Reading the interface of a minibinder against a GspE N-terminal domain

The starting design is a 73-residue minibinder with three helices, modelled against a type II secretion system GspE N-terminal domain-containing protein from Candidatus Magasanikbacteria. Structures and outcomes alike are computed rather than measured, so any effect on binding may be mistaken.

The target sequence is MNMGNAADIQRRFSPGDVLLELRRLSPKLATMSSNERAIFICAQFGASPFNVKEVEVPEEVLRMVSLQVCRGIRCLPISFKDGRLTLCVADPTNQTISMVGSKLEIMIASQDDIMAAIDRLYGLMEAPTEIIG

The starting binder is LDFLLIAIFKELLKELIKKTGGSPAEVFKAAFKEFIKQLKENDEDWDEETIEEIKELLEKNKDKIIKKFEEKQ

The binder leads with its N-terminus. Its Asp2 lies against target Val65 and Val69 and hydrogen-bonds to Ser66, including the backbone. On the first helix, Phe3 makes a backbone hydrogen bond with target Met64 and rests on Met64, Phe80 and Leu85. Leu4 reaches target Val65, Leu87 and Leu104, Leu5 meets Val69, and Ile8 covers Thr96 and Val100, while Glu11 and Leu12 both touch Met99. Further along the binder, Asp43 hydrogen-bonds to target Asn94, Trp46 lies over Val69, Gly72 and Ile73, and Thr50 meets Gln68. Every substitution below is made in the binder and judged against the running best, initially this design.

We look first at Leu4Ile with Ile8Asn, and the predicted call is reduced binding. Both first-helix residues sat on largely nonpolar surface, Leu4 on target Val65, Leu87 and Leu104, and Ile8 on Thr96 and Val100. The variant cannot be placed with confidence, so its contacts are unknown. A polar amide seems a poor substitute for isoleucine here, though the altered branching at position 4 could also contribute.

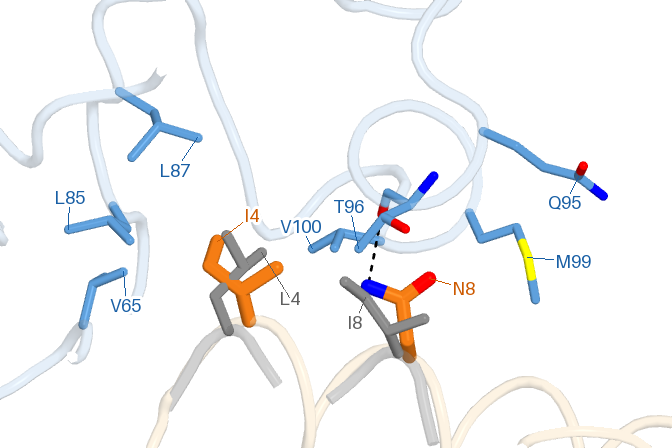
Leu4Ile and Ile8Asn near target Val65, Leu87, Thr96 and Val100, with old side chains gray, new ones orange and target residues blue. Dashes in these pictures mark polar contacts in a single prediction; a bond that most other predictions lack is treated as absent in the text.

Leu5Val with Glu11Lys leaves the design a weaker binder in prediction. Leu5 touched target Val69 and Glu11 touched Met99, and again no reliable pose emerges. Valine shortens the reach at position 5, and lysine puts a positive charge in the neighborhood of target Lys103. Either could be responsible.

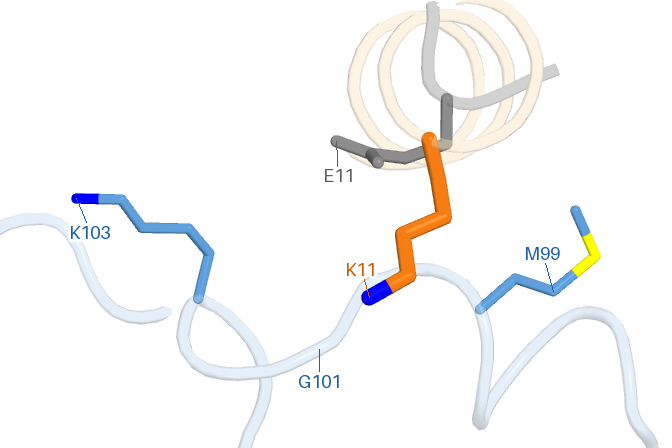
Glu11Lys beside target Met99, Gly101 and Lys103.

Against the target, Ala7Ile with Gly22Lys makes for an essentially unchanged binder, as modelled. On the first helix, Ala7 only grazed target Val100, and isoleucine now sits properly against it. Loop position 22 has no lasting contact with either residue. The added packing brings no net gain in this pairing, and neither substitution is kept.

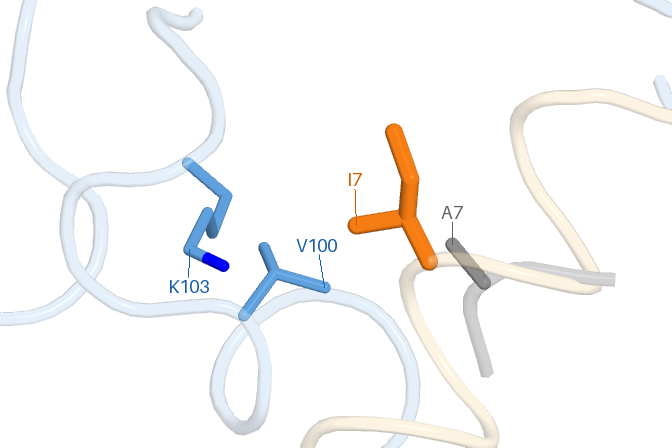
Ala7Ile beside target Val100 and Lys103.

For Glu44Asp with Lys72Glu, predicted binding improves relative to the running best. Neither binder position, 44 in a loop or 72 on the third helix, holds onto the target before or after. Binder Glu53 does gain a contact with target Gln68, which may reflect a small resettling of the third helix, but the contacts offer no direct explanation. Both substitutions go into the running best.

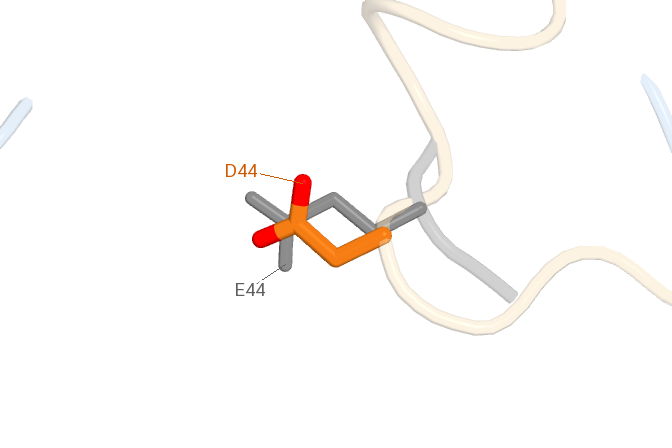
Glu44Asp, with the old binder laid onto the new pose and no target residue near enough to draw.

Next come Gln38Phe and Glu52Asn, and the prediction is enhanced binding. On the second helix, Gln38 hydrogen-bonded to target Thr96. Phenylalanine gives that up and spreads over target Gln95, Thr96 and Met99, while third-helix position 52 stays out of contact. A broad ring covering methionine and the carbon atoms of its polar neighbors is the likelier source of the gain, although it is not tested alone. Both are carried forward.

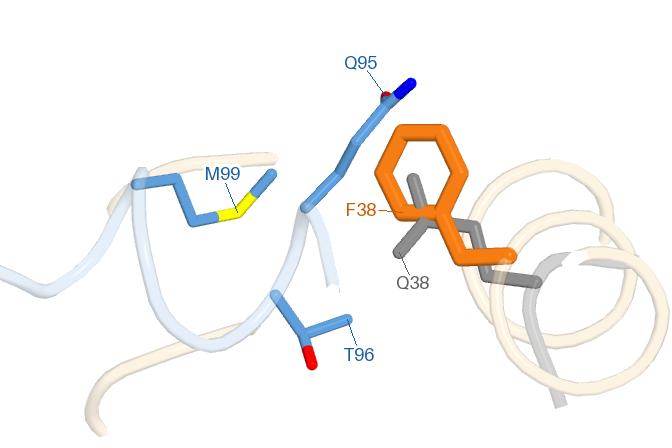
Gln38Phe against target Gln95, Thr96 and Met99.

Ala7Ile, Asp43Met and Thr50Val together leave a much weaker predicted binder. In the running best, the loop residue Asp43 now forms a salt bridge with target Arg74. Methionine cannot, and lies on target Gly72 and Ile73 instead, while binder Phe35 loses Ile73 and Leu39 loses Gly72. Ile7 adds target Lys103 to the Val100 contact that alanine makes in this pose, and position 50 on the third helix moves from target Arg71 to Gln68. I suspect the lost charge pair and disturbed second helix, but three simultaneous changes leave that open. All are dropped.

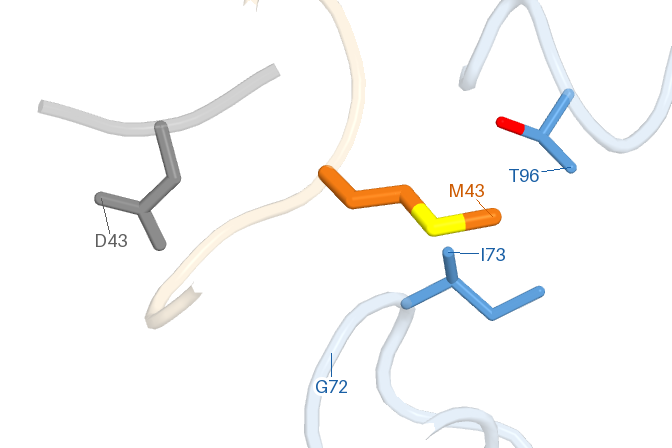
Asp43Met near target Gly72, Ile73 and Thr96, with the old binder laid onto the new pose.

Leu5Ile with Ala7Ile makes for a worse binder in the model. Both positions keep their partners, target Val69 and Val100 respectively. The difference lies elsewhere: binder Trp46 settles onto target Val69, Gly72 and Ile73, while Phe35 and Leu39 let go of that patch. Since Ala7Ile was tolerated in an earlier pairing, suspicion falls on Ile5, whose branching near the backbone may alter how the helices sit. The running best stands.

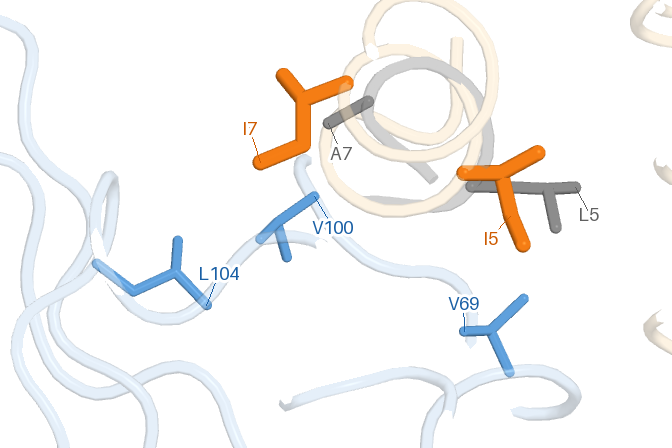
Leu5Ile and Ala7Ile with target Val69, Val100 and Leu104.

With Phe3Ile, Ala7Ile and Asp43Met, computed binding deteriorates sharply. Ile3 keeps the backbone hydrogen bond and packing with target Met64 but falls short of Phe80 and Leu85, and Ile7 stays on Val100. Met43 trades the salt bridge to target Arg74 for contact with Val69, Gly72 and Ile73. Binder Phe35 and Leu39 again lose their partners, as Trp46 moves onto target Gln68 and Val69. The repetition points toward Met43, though the lost ring may cost something too, and nothing is retained.

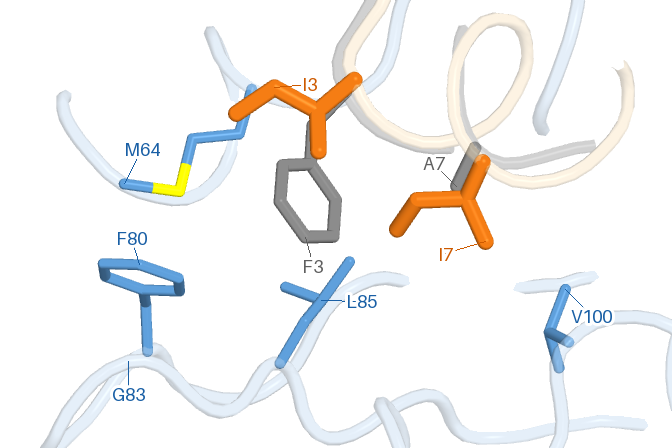
Phe3Ile and Ala7Ile with target Met64, Phe80, Leu85 and Val100.

Turning to Phe3Ile with Lys10Glu, the predicted call is greatly reduced binding. Phe3 lay on target Met64, Phe80 and Leu85, and Lys10, also on the first helix, sat close to the like charge of target Lys103. Reversing that charge looks sensible on paper, yet the variant finds no convincing position on the target. We cannot tell which substitution is responsible, and both are set aside.

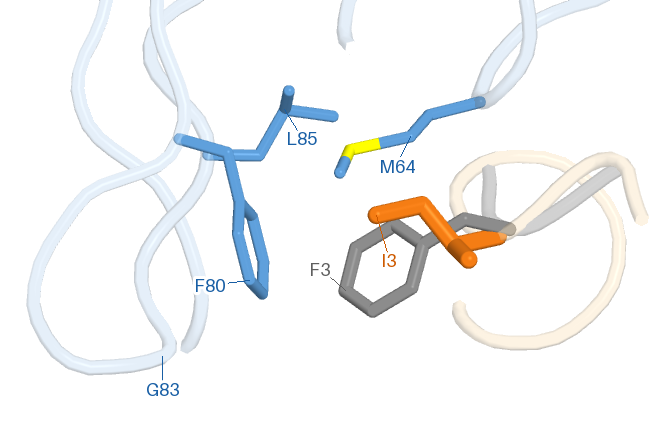
Phe3Ile near target Met64, Phe80, Gly83 and Leu85.

Phe3Ile with Leu5Ile leaves the binder far weaker, by prediction. Locally little changes: Ile3 reproduces the phenylalanine's contacts with target Met64, Phe80 and Leu85, and Ile5 still meets Val69. Along the helix, however, binder Leu4 loses target Leu104, Ala7 loses Val100 and Leu12 loses Met99, while Asp44 and Trp46 move onto Gly72. The first helix appears to sit less snugly even though the substituted residues keep their partners. The pair is discarded.

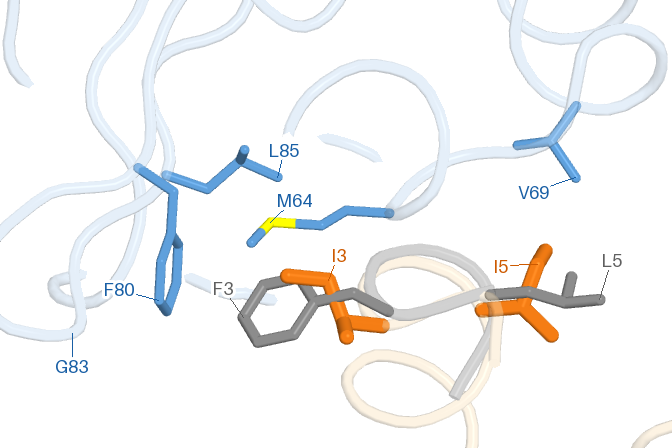
Phe3Ile and Leu5Ile with target Met64, Val69, Phe80 and Leu85.

Against the target, Glu41Leu, Ile54Val and Leu57Asn make for a much worse predicted binder. Second-helix Glu41 only brushed target Gln95. On the third helix, Ile54 rested on target Gln68, and Leu57 lightly touched Ser66 and Val69. No dependable pose results. Shrinking one hydrophobic residue and making another polar might weaken the binder's own core as well as the interface, but that is conjecture, and the running best is unchanged.

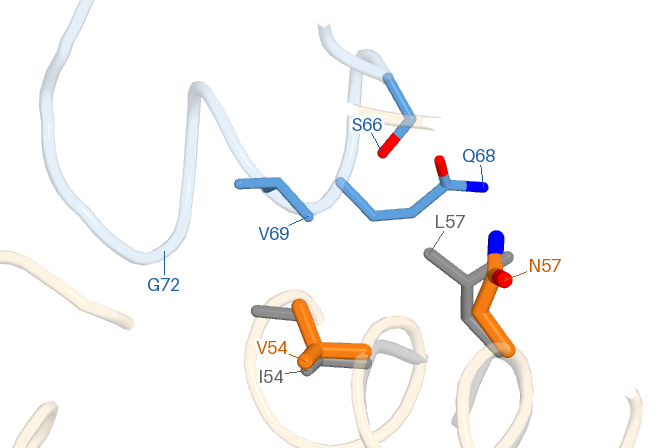
Ile54Val and Leu57Asn near target Ser66, Gln68 and Val69, with the variant laid onto the earlier design's pose.

For Asp2Glu, Ala7Arg and Glu41Gln, expected binding deteriorates steeply. Asp2 hydrogen-bonded to target Ser66, Ala7 touched Val100, and Glu41 was marginal at Gln95. With the new placement uncertain, we have only chemistry to go on. Glutamate's extra carbon could overshoot the geometry at Ser66, and arginine brings bulk and positive charge between target Val100 and Lys103. None is kept.

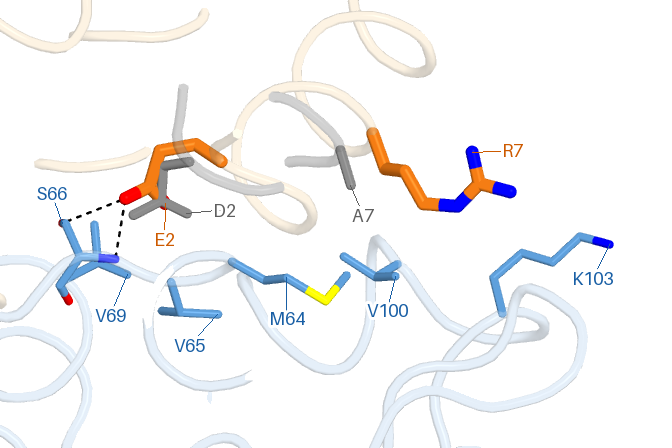
Asp2Glu and Ala7Arg with target Val65, Ser66, Val100 and Lys103.

Now take Phe3Ile, Ala7Ile and Thr50Val, for which the prediction is enhanced binding. Ile3 holds target Met64, backbone hydrogen bond included, and releases Phe80 and Leu85, while binder Leu4 shifts from target Leu104 to Leu85. Ile7 reaches target Lys103 as well as Val100. Binder Glu11 gains a salt bridge to that lysine, and Lys10 no longer crowds it. Val50 keeps threonine's contact with target Arg71.

Each of these substitutions has appeared in a losing design, so the benefit seems to depend on the combination, perhaps a first helix that reseats while Leu5 and Asp43 remain in place. All three join the running best.

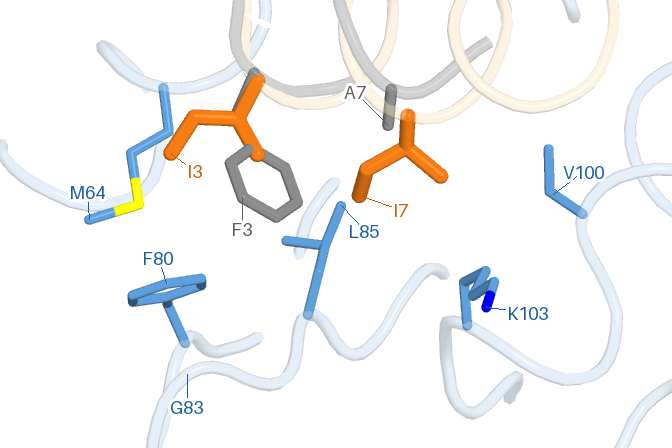
Phe3Ile and Ala7Ile with target Met64, Leu85, Val100 and Lys103.

Leu12Phe with Asp43Met leaves a far weaker binder in the prediction. Position 12 on the first helix touches target Met99 either way. Asp43 had packed against and formed a salt bridge with target Arg74, and hydrogen-bonded to Gln111. Methionine exchanges all this for Ile73 and Thr96, and binder Phe35 and Leu39 both come off target Ile73. Every design carrying Met43 has fallen heavily, which suggests that nonpolar contact cannot replace the carboxylate, though it is never changed alone. Both are rejected.

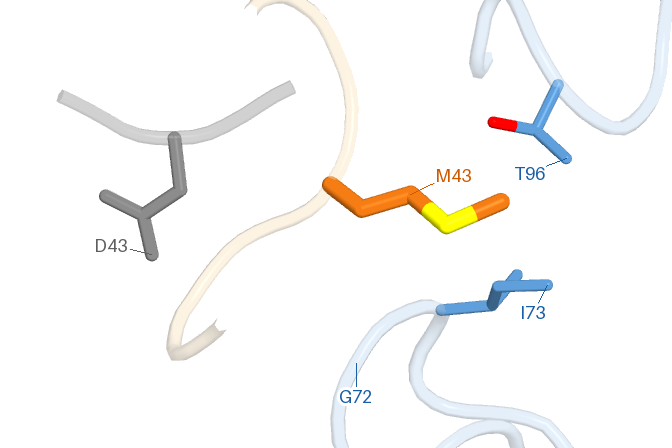
Asp43Met near target Gly72, Ile73 and Thr96, with the old binder laid onto the new pose.

Leu5Ile with Leu16Lys makes for a much poorer modelled binder, and one with no trustworthy pose. Leu5 sat on target Val69, whereas Leu16, further along the first helix, had no persistent target contact. Lysine there might disturb the binder's own packing. Equally, replacing Leu5 has accompanied a loss each time, so we keep both leucines.

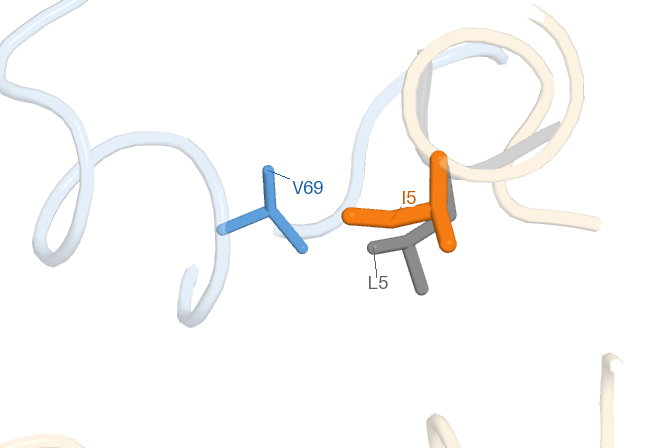
Leu5Ile beside target Val69.

With Leu1Phe, Ile8Leu and Lys14Gly, predicted binding deteriorates markedly. The terminal Leu1 scarcely reached target Met64, Ile8 covered Thr96, Met99 and Val100, and Lys14 lay near the like charge of Lys103. The variant's position is unresolved. Glycine removes that repulsion but tends to destabilize a helix, and leucine may fit the Ile8 site less well. These are not carried forward.

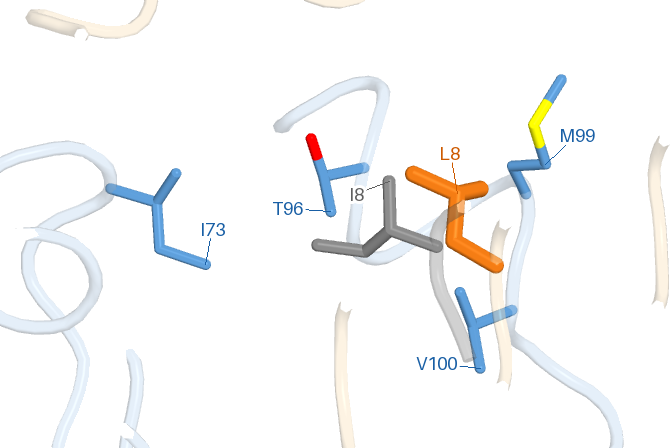
Ile8Leu with target Ile73, Thr96, Met99 and Val100.

The overall best therefore carries Phe3Ile, Ala7Ile, Gln38Phe, Glu44Asp, Thr50Val, Glu52Asn and Lys72Glu. It is predicted to bind far better than the start, with a confidently modelled interface.

Its sequence is LDILLIIIFKELLKELIKKTGGSPAEVFKAAFKEFIKFLKENDDDWDEEVINEIKELLEKNKDKIIKKFEEEQ

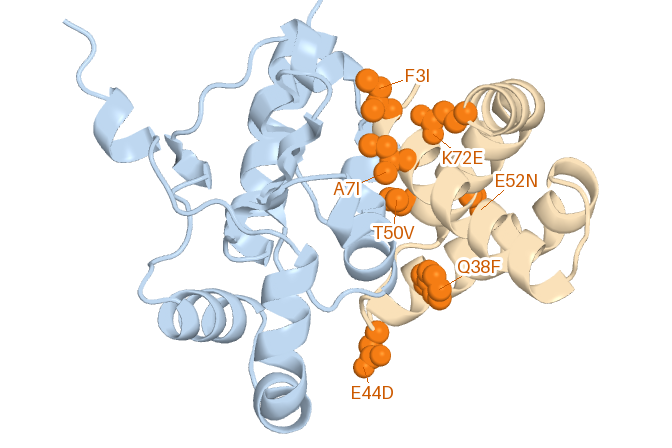
The final complex, with the target pale blue, the binder pale orange and side chains that differ from the start as orange spheres.

What the predictions favor is a well-seated hydrophobic first helix with specific polar anchors around it. Binder Asp2 holds target Ser66, and position 3 pairs with the Met64 backbone, where isoleucine serves only in the right company. Leu4 sits among target Val65, Ile73, Leu85 and Leu87, and Leu5 on Val69. Isoleucines at 7 and 8, with Leu12, cover the target stretch from Thr96 to Lys103, and Glu11 answers the charge on Lys103.

Beyond that helix, the models favor an aromatic ring at binder position 38 over target Gln95 and Met99, Phe35 and Leu39 on target Ile73, and aspartate at 43 facing Arg74 and Gln111. Binder Asn42 hydrogen-bonds to target Asn94, while Val50, Glu53 and Ile54 rest along target Arg71 and Gln68.

The predictions argue most consistently against methionine at binder position 43 and against valine or isoleucine at 5. More tentatively, they disfavor replacing Ile8, lengthening Asp2, placing positive charge at 7 or 11, and putting glycine in the first helix. Since every substitution here came with others, these preferences are best treated as dependent on context.